# Replacements in a minibinder against an Aquimarina winged helix-turn-helix regulator

The starting design is a 68-residue minibinder that meets its target, a winged helix-turn-helix transcriptional regulator from Aquimarina, through a loop and the helix that follows. Nothing here is assayed: every structure and every effect on binding is a model's prediction.

Target: MKKIEENKNLIDELPCGVKTTMSVIGGKWKIRIIYALYLNINRFGVMHRHINNISKKMLTDSLRELEADGIIHRKVYAEVPPRVEYSLTELGKSLNKIINELNDWGLKNRHELIDQDNIKE

Starting design: PPLTIEQLIVPAVADAQAKDPDFDFDDQVQPSDKPLVLAWLRAFLDSPEGREKYGDSREEFEKYAAEQ

The predicted pose of the binder on its target:
Amino acid sequence: MKKIEENKNLIDELPCGVKTTMSVIGGKWKIRIIYALYLNINRFGVMHRHINNISKKMLTDSLRELEADGIIHRKVYAEVPPRVEYSLTELGKSLNKIINELNDWGLKNRHELIDQDNIKE
Amino acid sequence: PPLTIEQLIVPAVADAQAKDPDFDFDDQVQPSDKPLVLAWLRAFLDSPEGREKYGDSREEFEKYAAEQ
């Protein structure tokens, strides 16, 4: 009883780093936005066109959360109309290796994942 | 009837996109952005389209801008 409960609590705590990471970059959109910025796609309208199926509201909310978490920086140029560009902070850039590995794994395995989803459905 | 600031953004965005198709207005209007947004909307109201179609909104716009 005590060993099982202690092991259960230890298991629940073991992924704390992954849980922290997912709290920052989790969901459908944030990783894709960070990847877009890595590729120098840094204006709102261009991101909206390149990230399929993201609504303007979802993009706005995601950018705001990423900025609040210190992952991106928003710079406003005093022009008429104002020009806004986003960039990765040093913390945001530190995610690039992780995101590249996720991308590589996804590209390598996407045909298998689609087939498994179809089989279950 | 005169348009609100938020309503004026719609035609102002369309005008800006005619000149820069990559332009889009994001909903993140922070307090520090407000002077730039107001300058942009004033320039739009001063344009031929702004004077012709939205001239009735100029007084309400300037009242709002003066309160900021």
């Amino acid at each position: 009883m005590k060993k099982i409960e202690e092991n259960k609590n230890l298991i629940d705590e073991l992924p704390c780093g992954v849980k922290t990471t997912m709290s920052v970059i989790g969901g459908k959109w944030k990783i894709r936005i960070i990847y877009a910025l890595y590729l120098n796609i840094n204006r709102f309208g261009v991101m909206h066109r390149h990230i399929n199926n993201i609504s303007k509201k979802m993009l706005t909310d995601s950018l705001r959360e990423l900025e609040a978490d210190g992952i991106i920086h928003r710079k406003v140029y005093a022009e008429v109309p104002p020009r806004v560009e986003y960039s990765l902070t040093e913390l945001g850039k530190s995610l690039n290796k992780i995101i590249n590995e996720l991308n590589d794994w996804g590209l390598k395995n996407r045909h298998e994942l689609i087939d498994q989803d179809n089989i279950k459905e | 009837p005169p348009l609100t600031i938020e309503q004026l953004i719609v035609p102002a965005v369309a005008d800006a996109q005619a000149k820069d198709p990559d332009f889009d207005f994001d909903d993140q209007v922070q307090p520090s952005d407000k002077p730039l947004v107001l300058a942009w909307l004033r320039a739009f109201l001063d344009s031929p389209e702004g004077r012709e179609k939205y001239g009735d909104s100029r007084e309400e716009f300037e009242k709002y801008a003066a309160e900021q």

The binder's acidic loop reaches target R43, R49, K56 and R74 and lies against target F44. The binder's second helix covers the target's strand and loop from V76 to P82. Each candidate is built on the best design so far, called the parent. Replacements are always in the binder, as is any residue not marked as the target's.

## Q to E at position 7, D to N at position 24, L to E at position 36

Q7 has no lasting target contact, D24 meets target F44 and K56, and L36 covers target V76, A78 and P82. Together, these replacements severely impair predicted binding. No reliable pose emerges. Losing a salt bridge and charging a nonpolar contact could both contribute.

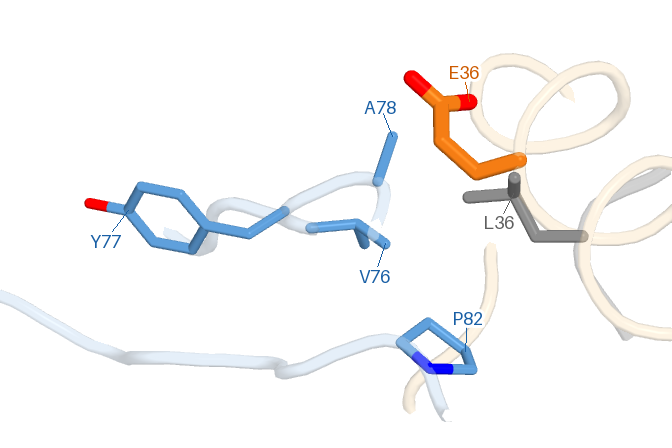
L to E at position 36 near target V76, A78 and P82, with the old side chain gray, the new orange and target residues blue. Throughout, dashed lines are the polar contacts of just the one model drawn; the discussion ignores those that don't recur across predictions.

## F to R at position 23, D to I at position 24, D to Y at position 27

F23 rests on target P81, D24 pairs with target K56, and D27 has no steady partner. Compared with the parent, this candidate loses predicted affinity. Its placement is uncertain, but arginine may suit the proline surface poorly, and isoleucine cannot form a salt bridge.

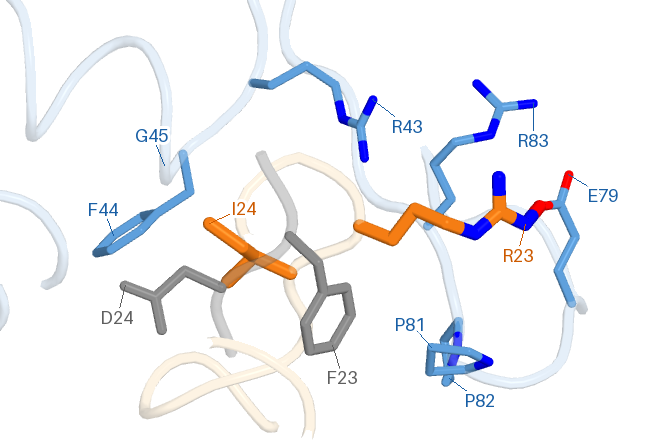
F to R at position 23 and D to I at position 24 near target F44, P81 and P82.

## D to Q at position 20, D to T at position 27, V to I at position 37

D20 pairs with target R43, D27 makes no regular contact, and V37 grazes target P82. The candidate is expected to bind far less avidly than the parent, and its pose is unresolved. Neutralizing the partner of target R43 is one possible cause.

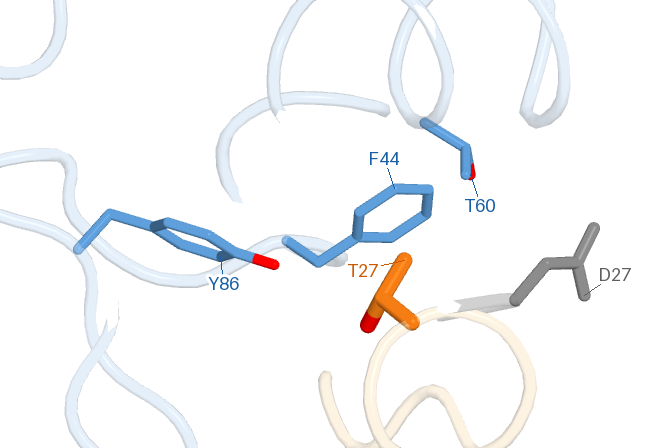
D to T at position 27 near target F44, T60 and Y86.

## D to N at position 24, D to N at position 33

D24 and D33 form salt bridges with target K56 and R74, respectively. As modelled, this variant may well bind much less tightly, and it has no dependable pose. Asparagine keeps roughly the shape of aspartate, so charge probably matters at one or both sites.

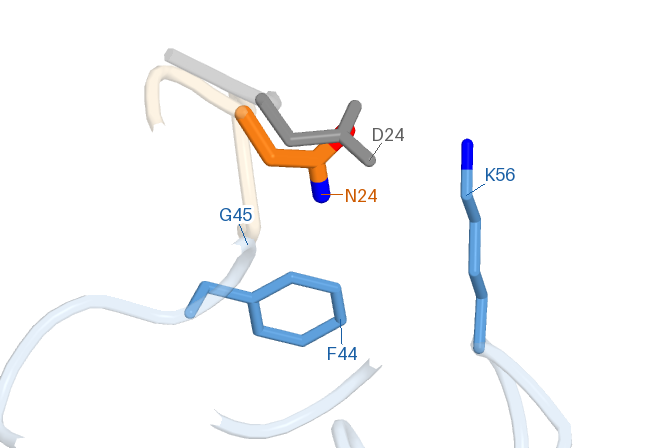
D to N at position 24 near target F44, G45 and K56.

## D to E at position 26, A to F at position 39

D26 touches target F44, pairs with target R74 and hydrogen-bonds to target Y86, while A39 brushes target V80. Once both replacements are made, predicted binding is about the same, and the parent stays.

E26 holds no steady contact, but D27 and Q28 reach target F44, and F39 takes over target V80 from W40. Such shifts may offset the losses.

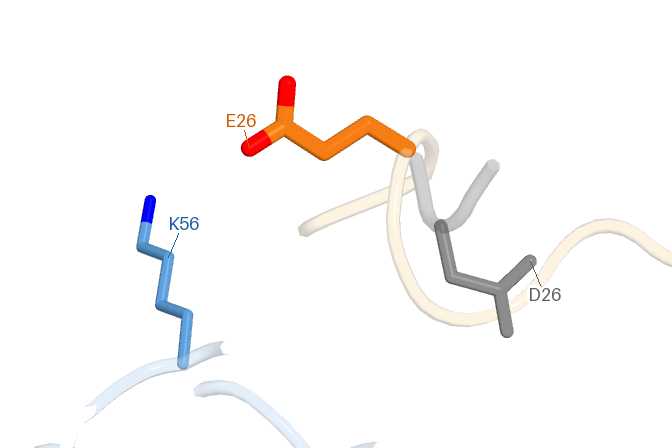
D to E at position 26 near target K56, with the old binder overlaid on the new pose.

## F to R at position 23, Q to M at position 30, L to H at position 36

F23 and L36 cover nonpolar target residues, including P81 and V76, and Q30 lightly touches target E67 and R74. These replacements sharply impair predicted binding, leaving no trustworthy pose. More polar side chains at 23 and 36 may fit that surface poorly.

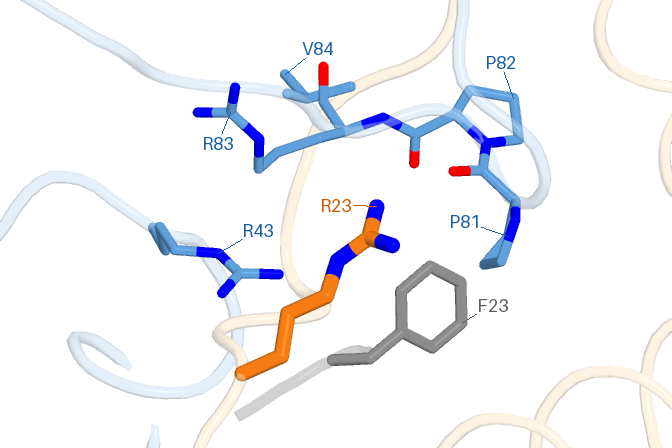
F to R at position 23 near target P81 and P82, overlaid on the parent's pose.

## A to Q at position 16, Q to H at position 28, Q to D at position 30

A16 skims target P81, Q28 rests on target T60, and Q30 lies at the edge of target E67 and R74. Relative to the parent, computed affinity falls steeply. The pose is uncertain and the modest original contacts explain little, though D30 might repel target E67.

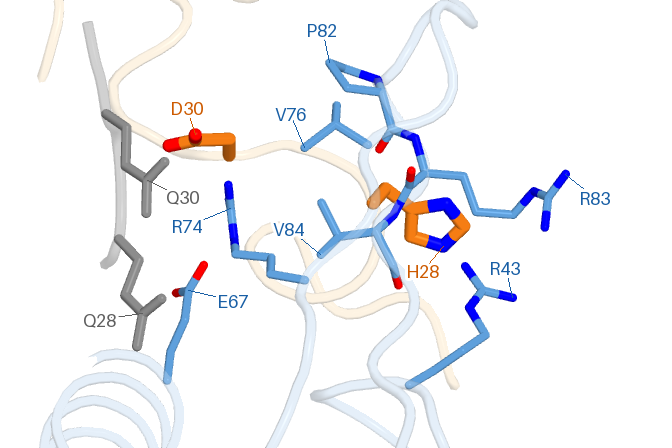
Q to H at position 28 and Q to D at position 30 near target E67 and R74, overlaid on the parent's pose.

## D to P at position 20, P to N at position 21

D20 pairs with target R43, and P21 just reaches target R49. The candidate is predicted to bind much less avidly and cannot be placed reliably. It gives up an acid, and moving the proline may also reshape the loop.

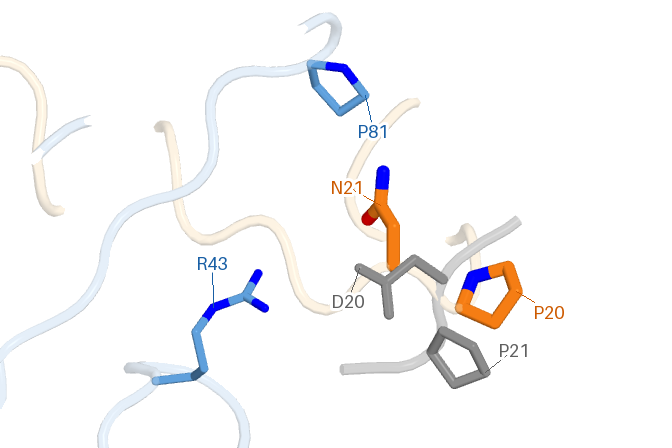
D to P at position 20 and P to N at position 21 near target R43 and P81.

## D to Y at position 20, D to N at position 24, V to P at position 29

D20 and D24 pair with target R43 and K56, while V29 has no steady partner. In the model, this variant may well bind far less tightly, with no settled pose. Two lost charges or a backbone constrained by proline could be responsible.

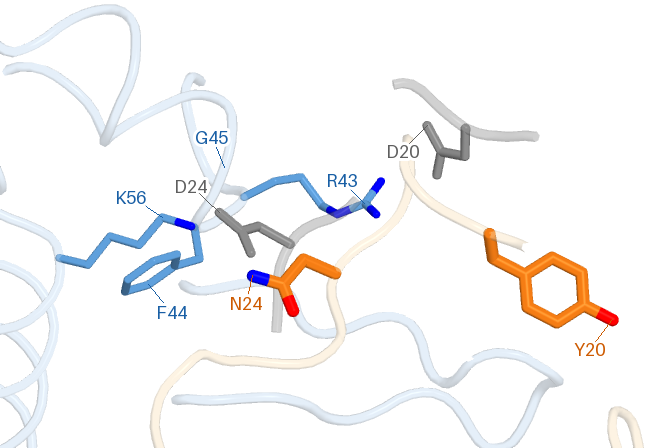
D to Y at position 20 and D to N at position 24 near target R43, F44 and K56.

## Q to E at position 28, D to E at position 33

Q28 touches target T60, and D33 pairs with target R74. With both replaced, the predicted interaction is preserved at about the same level, and the parent stays.

E28 forms a salt bridge with target R64. E33 keeps target R74 and adds target V76, while D26 loses its bridge to target R74. The gains and losses seem to balance.

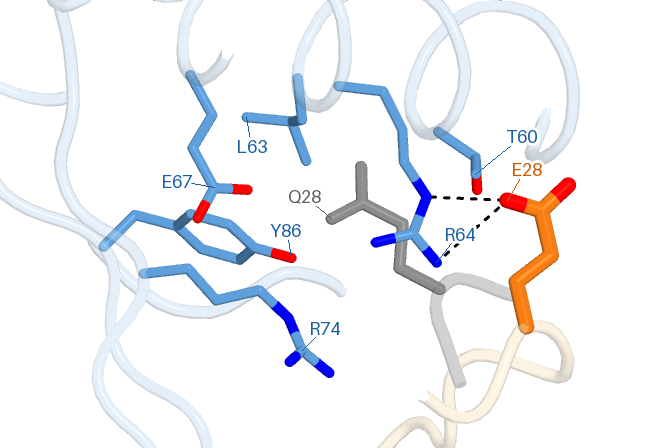
Q to E at position 28 near target T60, R64 and E67.

## F to E at position 23, D to T at position 27, W to F at position 40

F23 lies on target P81, D27 has no stable contact, and W40 spans target V80, P81 and P82. These replacements greatly impair predicted binding, and no clear pose remains. Removing one ring and shrinking another may leave the target's prolines poorly covered.

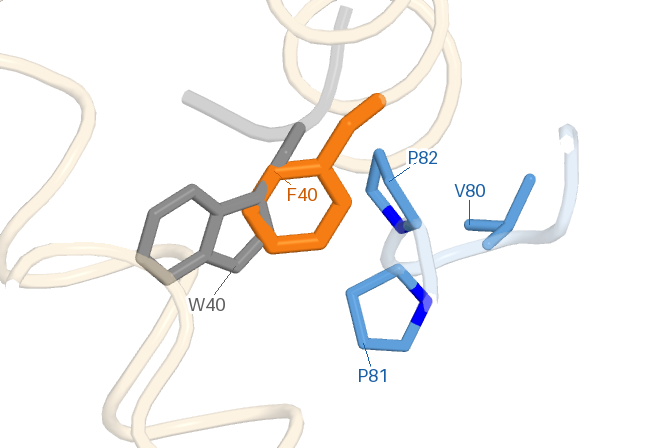
W to F at position 40 near target V80, P81 and P82.

## D to F at position 22, F to N at position 23

D22 touches target V46 and pairs with target R49, and F23 meets target P81. Against the parent, this candidate shows a loss of predicted affinity. Its pose is doubtful, but an aromatic ring at 22 probably cannot substitute for the acid there or the ring at 23.

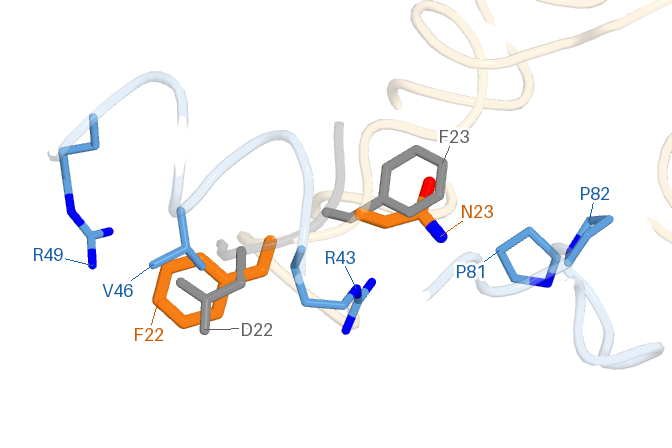
D to F at position 22 and F to N at position 23 near target V46, R49 and P81.

## D to Y at position 20, D to A at position 33

These aspartates pair with target R43 and R74, respectively. The candidate is expected to bind far less avidly and has no credible pose. Neither new side chain can balance an arginine's charge, a plausible reason for the drop.

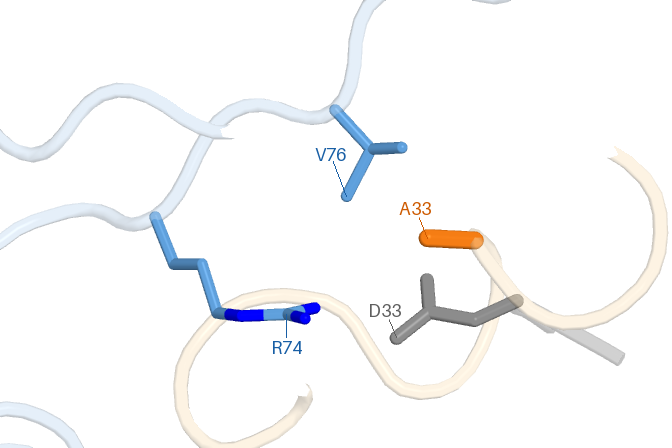
D to A at position 33 near target R74 and V76, overlaid on the parent's pose.

## D to E at position 22, D to I at position 24

D22 meets target V46 and R49, and D24 meets target F44 and K56. As computed, the variant may well bind much less tightly, and its placement is unclear. Position 22 stays acidic, so suspicion falls on position 24, though the longer glutamate could also misfit.

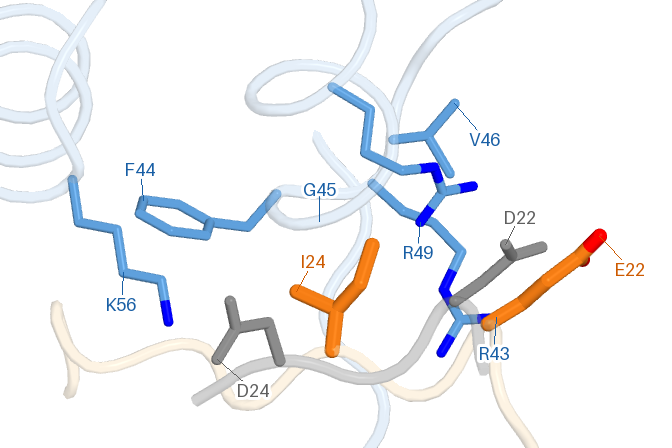
D to E at position 22 and D to I at position 24 near target F44, R49 and K56, overlaid on the parent's pose.

## D to Y at position 20, P to D at position 21

D20 pairs with target R43, and P21 grazes target R49. Once they are replaced, the predicted interaction is badly undermined, with no firm pose. An acid one position along apparently fails to make up for losing D20 and the proline.

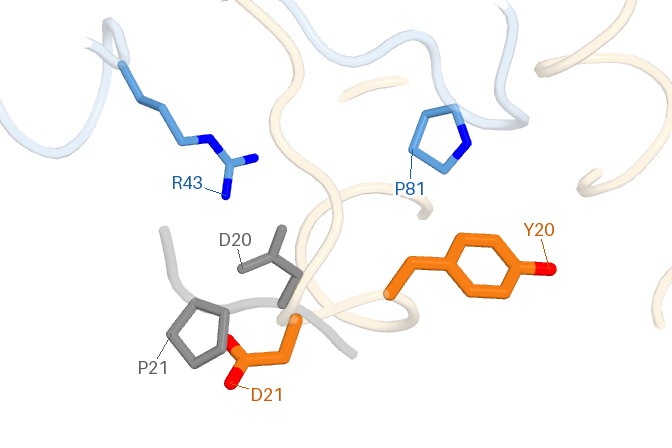
D to Y at position 20 and P to D at position 21 near target R43 and P81, overlaid on the parent's pose.

## A to F at position 16, D to Y at position 33

A16 lightly contacts target P81, and D33 pairs with target R74. Introduced together, these replacements strongly impair predicted binding, and the pose is unreliable. The lost charge, or crowding by either new ring, may be the cause.

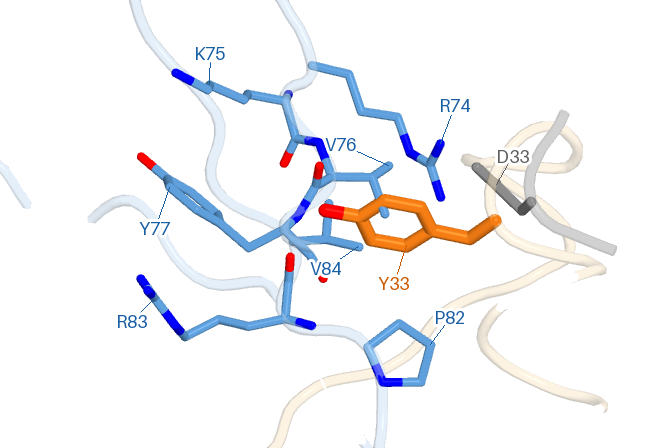
D to Y at position 33 near target R74 and V76, overlaid on the parent's pose.

## D to L at position 26, D to E at position 33

D26 contacts target F44, R74 and Y86, and D33 also pairs with target R74. Compared with the parent, this candidate gains predicted affinity, and both replacements carry forward.

E33 keeps the salt bridge, while L26 has no steady contact. The backbone of D22 now hydrogen-bonds to target R43, and D24 bonds to the backbone of target F44 and G45 but loses target K56. Contacts with target T60 and P82 are also shed. A resettled loop may explain the gain, which neither new side chain's contacts account for.

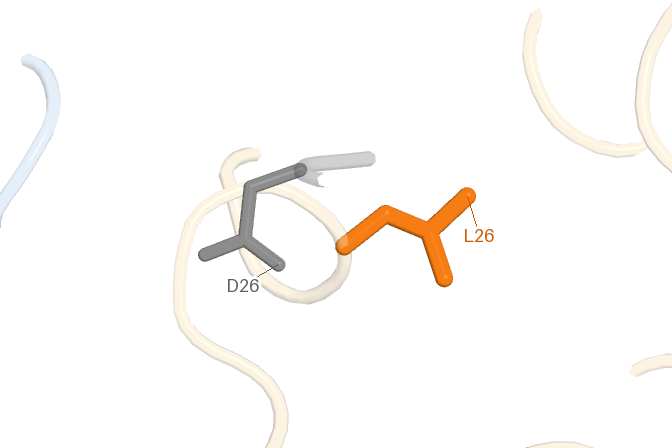
D to L at position 26, with the old binder overlaid on the new pose and no target residue close enough to draw.

## Q to R at position 30, L to I at position 36

In the new parent, Q30 lies against target R74 and L36 against target A78. The candidate is predicted to bind more avidly and becomes the parent.

R30 forms a salt bridge with target E67, despite the like charges of target R64 and R74 nearby. I36 touches target A78 and P82, while F23 gains target P82 and F25 gains target V76. The new charge pair and wider nonpolar contact may outweigh the repulsion and a lost hydrogen bond from Q28 to target R74.

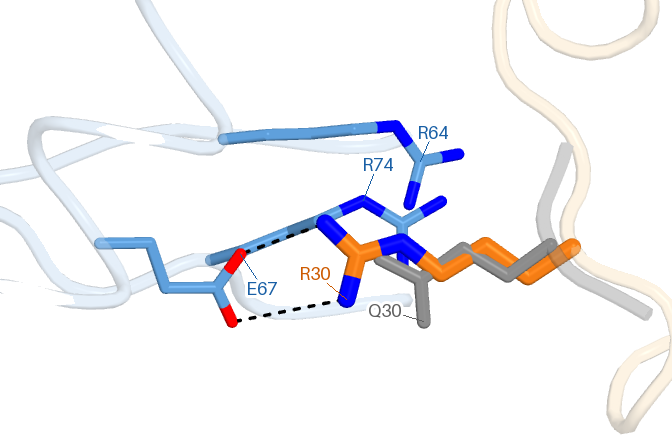
Q to R at position 30 near target R64, E67 and R74.

## Q to E at position 7, F to Y at position 23, L to P at position 26

Q7 and L26 have no steady target contact, and F23 covers target P81 and P82. In the model, this variant may well bind more tightly than the parent, and all three replacements are kept.

Y23 retains both prolines and hydrogen-bonds to the backbone of target P82. P26 nestles against target F44, V84 and Y86, and its backbone hydrogen-bonds to target R74. E7 stays off the interface. D24 trades a bridge with target R43 for one with target K56. The added hydrogen bonds and a stiffer loop are plausible contributors, though no replacement is isolated.

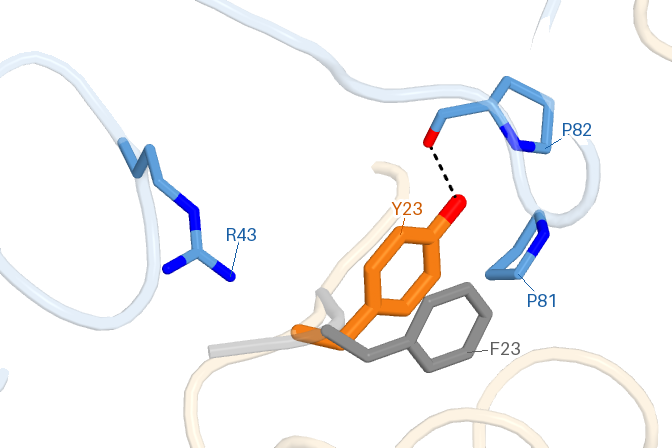
F to Y at position 23 near target R43, P81 and P82.

## The resulting design and the target's preferences

The best design carries E7, Y23, P26, R30, E33 and I36. It is predicted to bind far better than the start, and its interface is modelled with confidence.

Final design: PPLTIEELIVPAVADAQAKDPDYDFPDQVRPSEKPIVLAWLRAFLDSPEGREKYGDSREEFEKYAAEQ

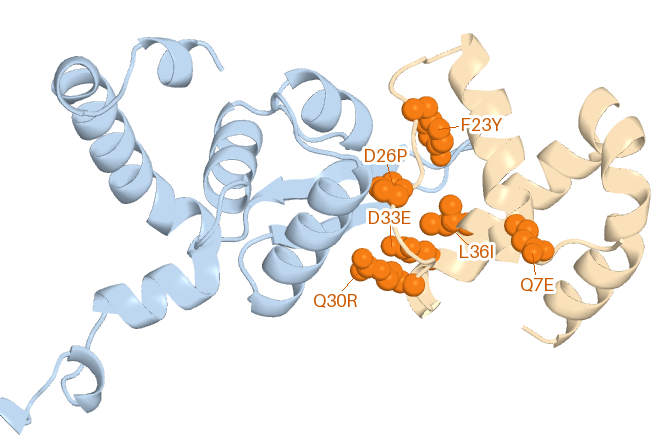
The final complex, with the target pale blue, the binder pale orange and side chains changed from the start as orange spheres.

The predictions favor acids facing the target's basic residues: D20 for R43, D22 for R49, D24 for K56, D27 for R64, and E33 for R74. Arginine at binder position 30 suits target E67. Position 26 need not be acidic, and proline there fits against target F44, V84 and Y86.

Along the target's stretch from V76 to P82, the predictions favor nonpolar cover: an aromatic at 23, especially tyrosine, along with F25, isoleucine or leucine at 36, and W40.

They argue against removing the charge at 20, 24 or 33, and against placing charged or polar residues in place of the ring at 23 or the aliphatic side chain at 36. Every such candidate has weaker predicted binding, but each changes several residues, so the role of any one position remains an inference.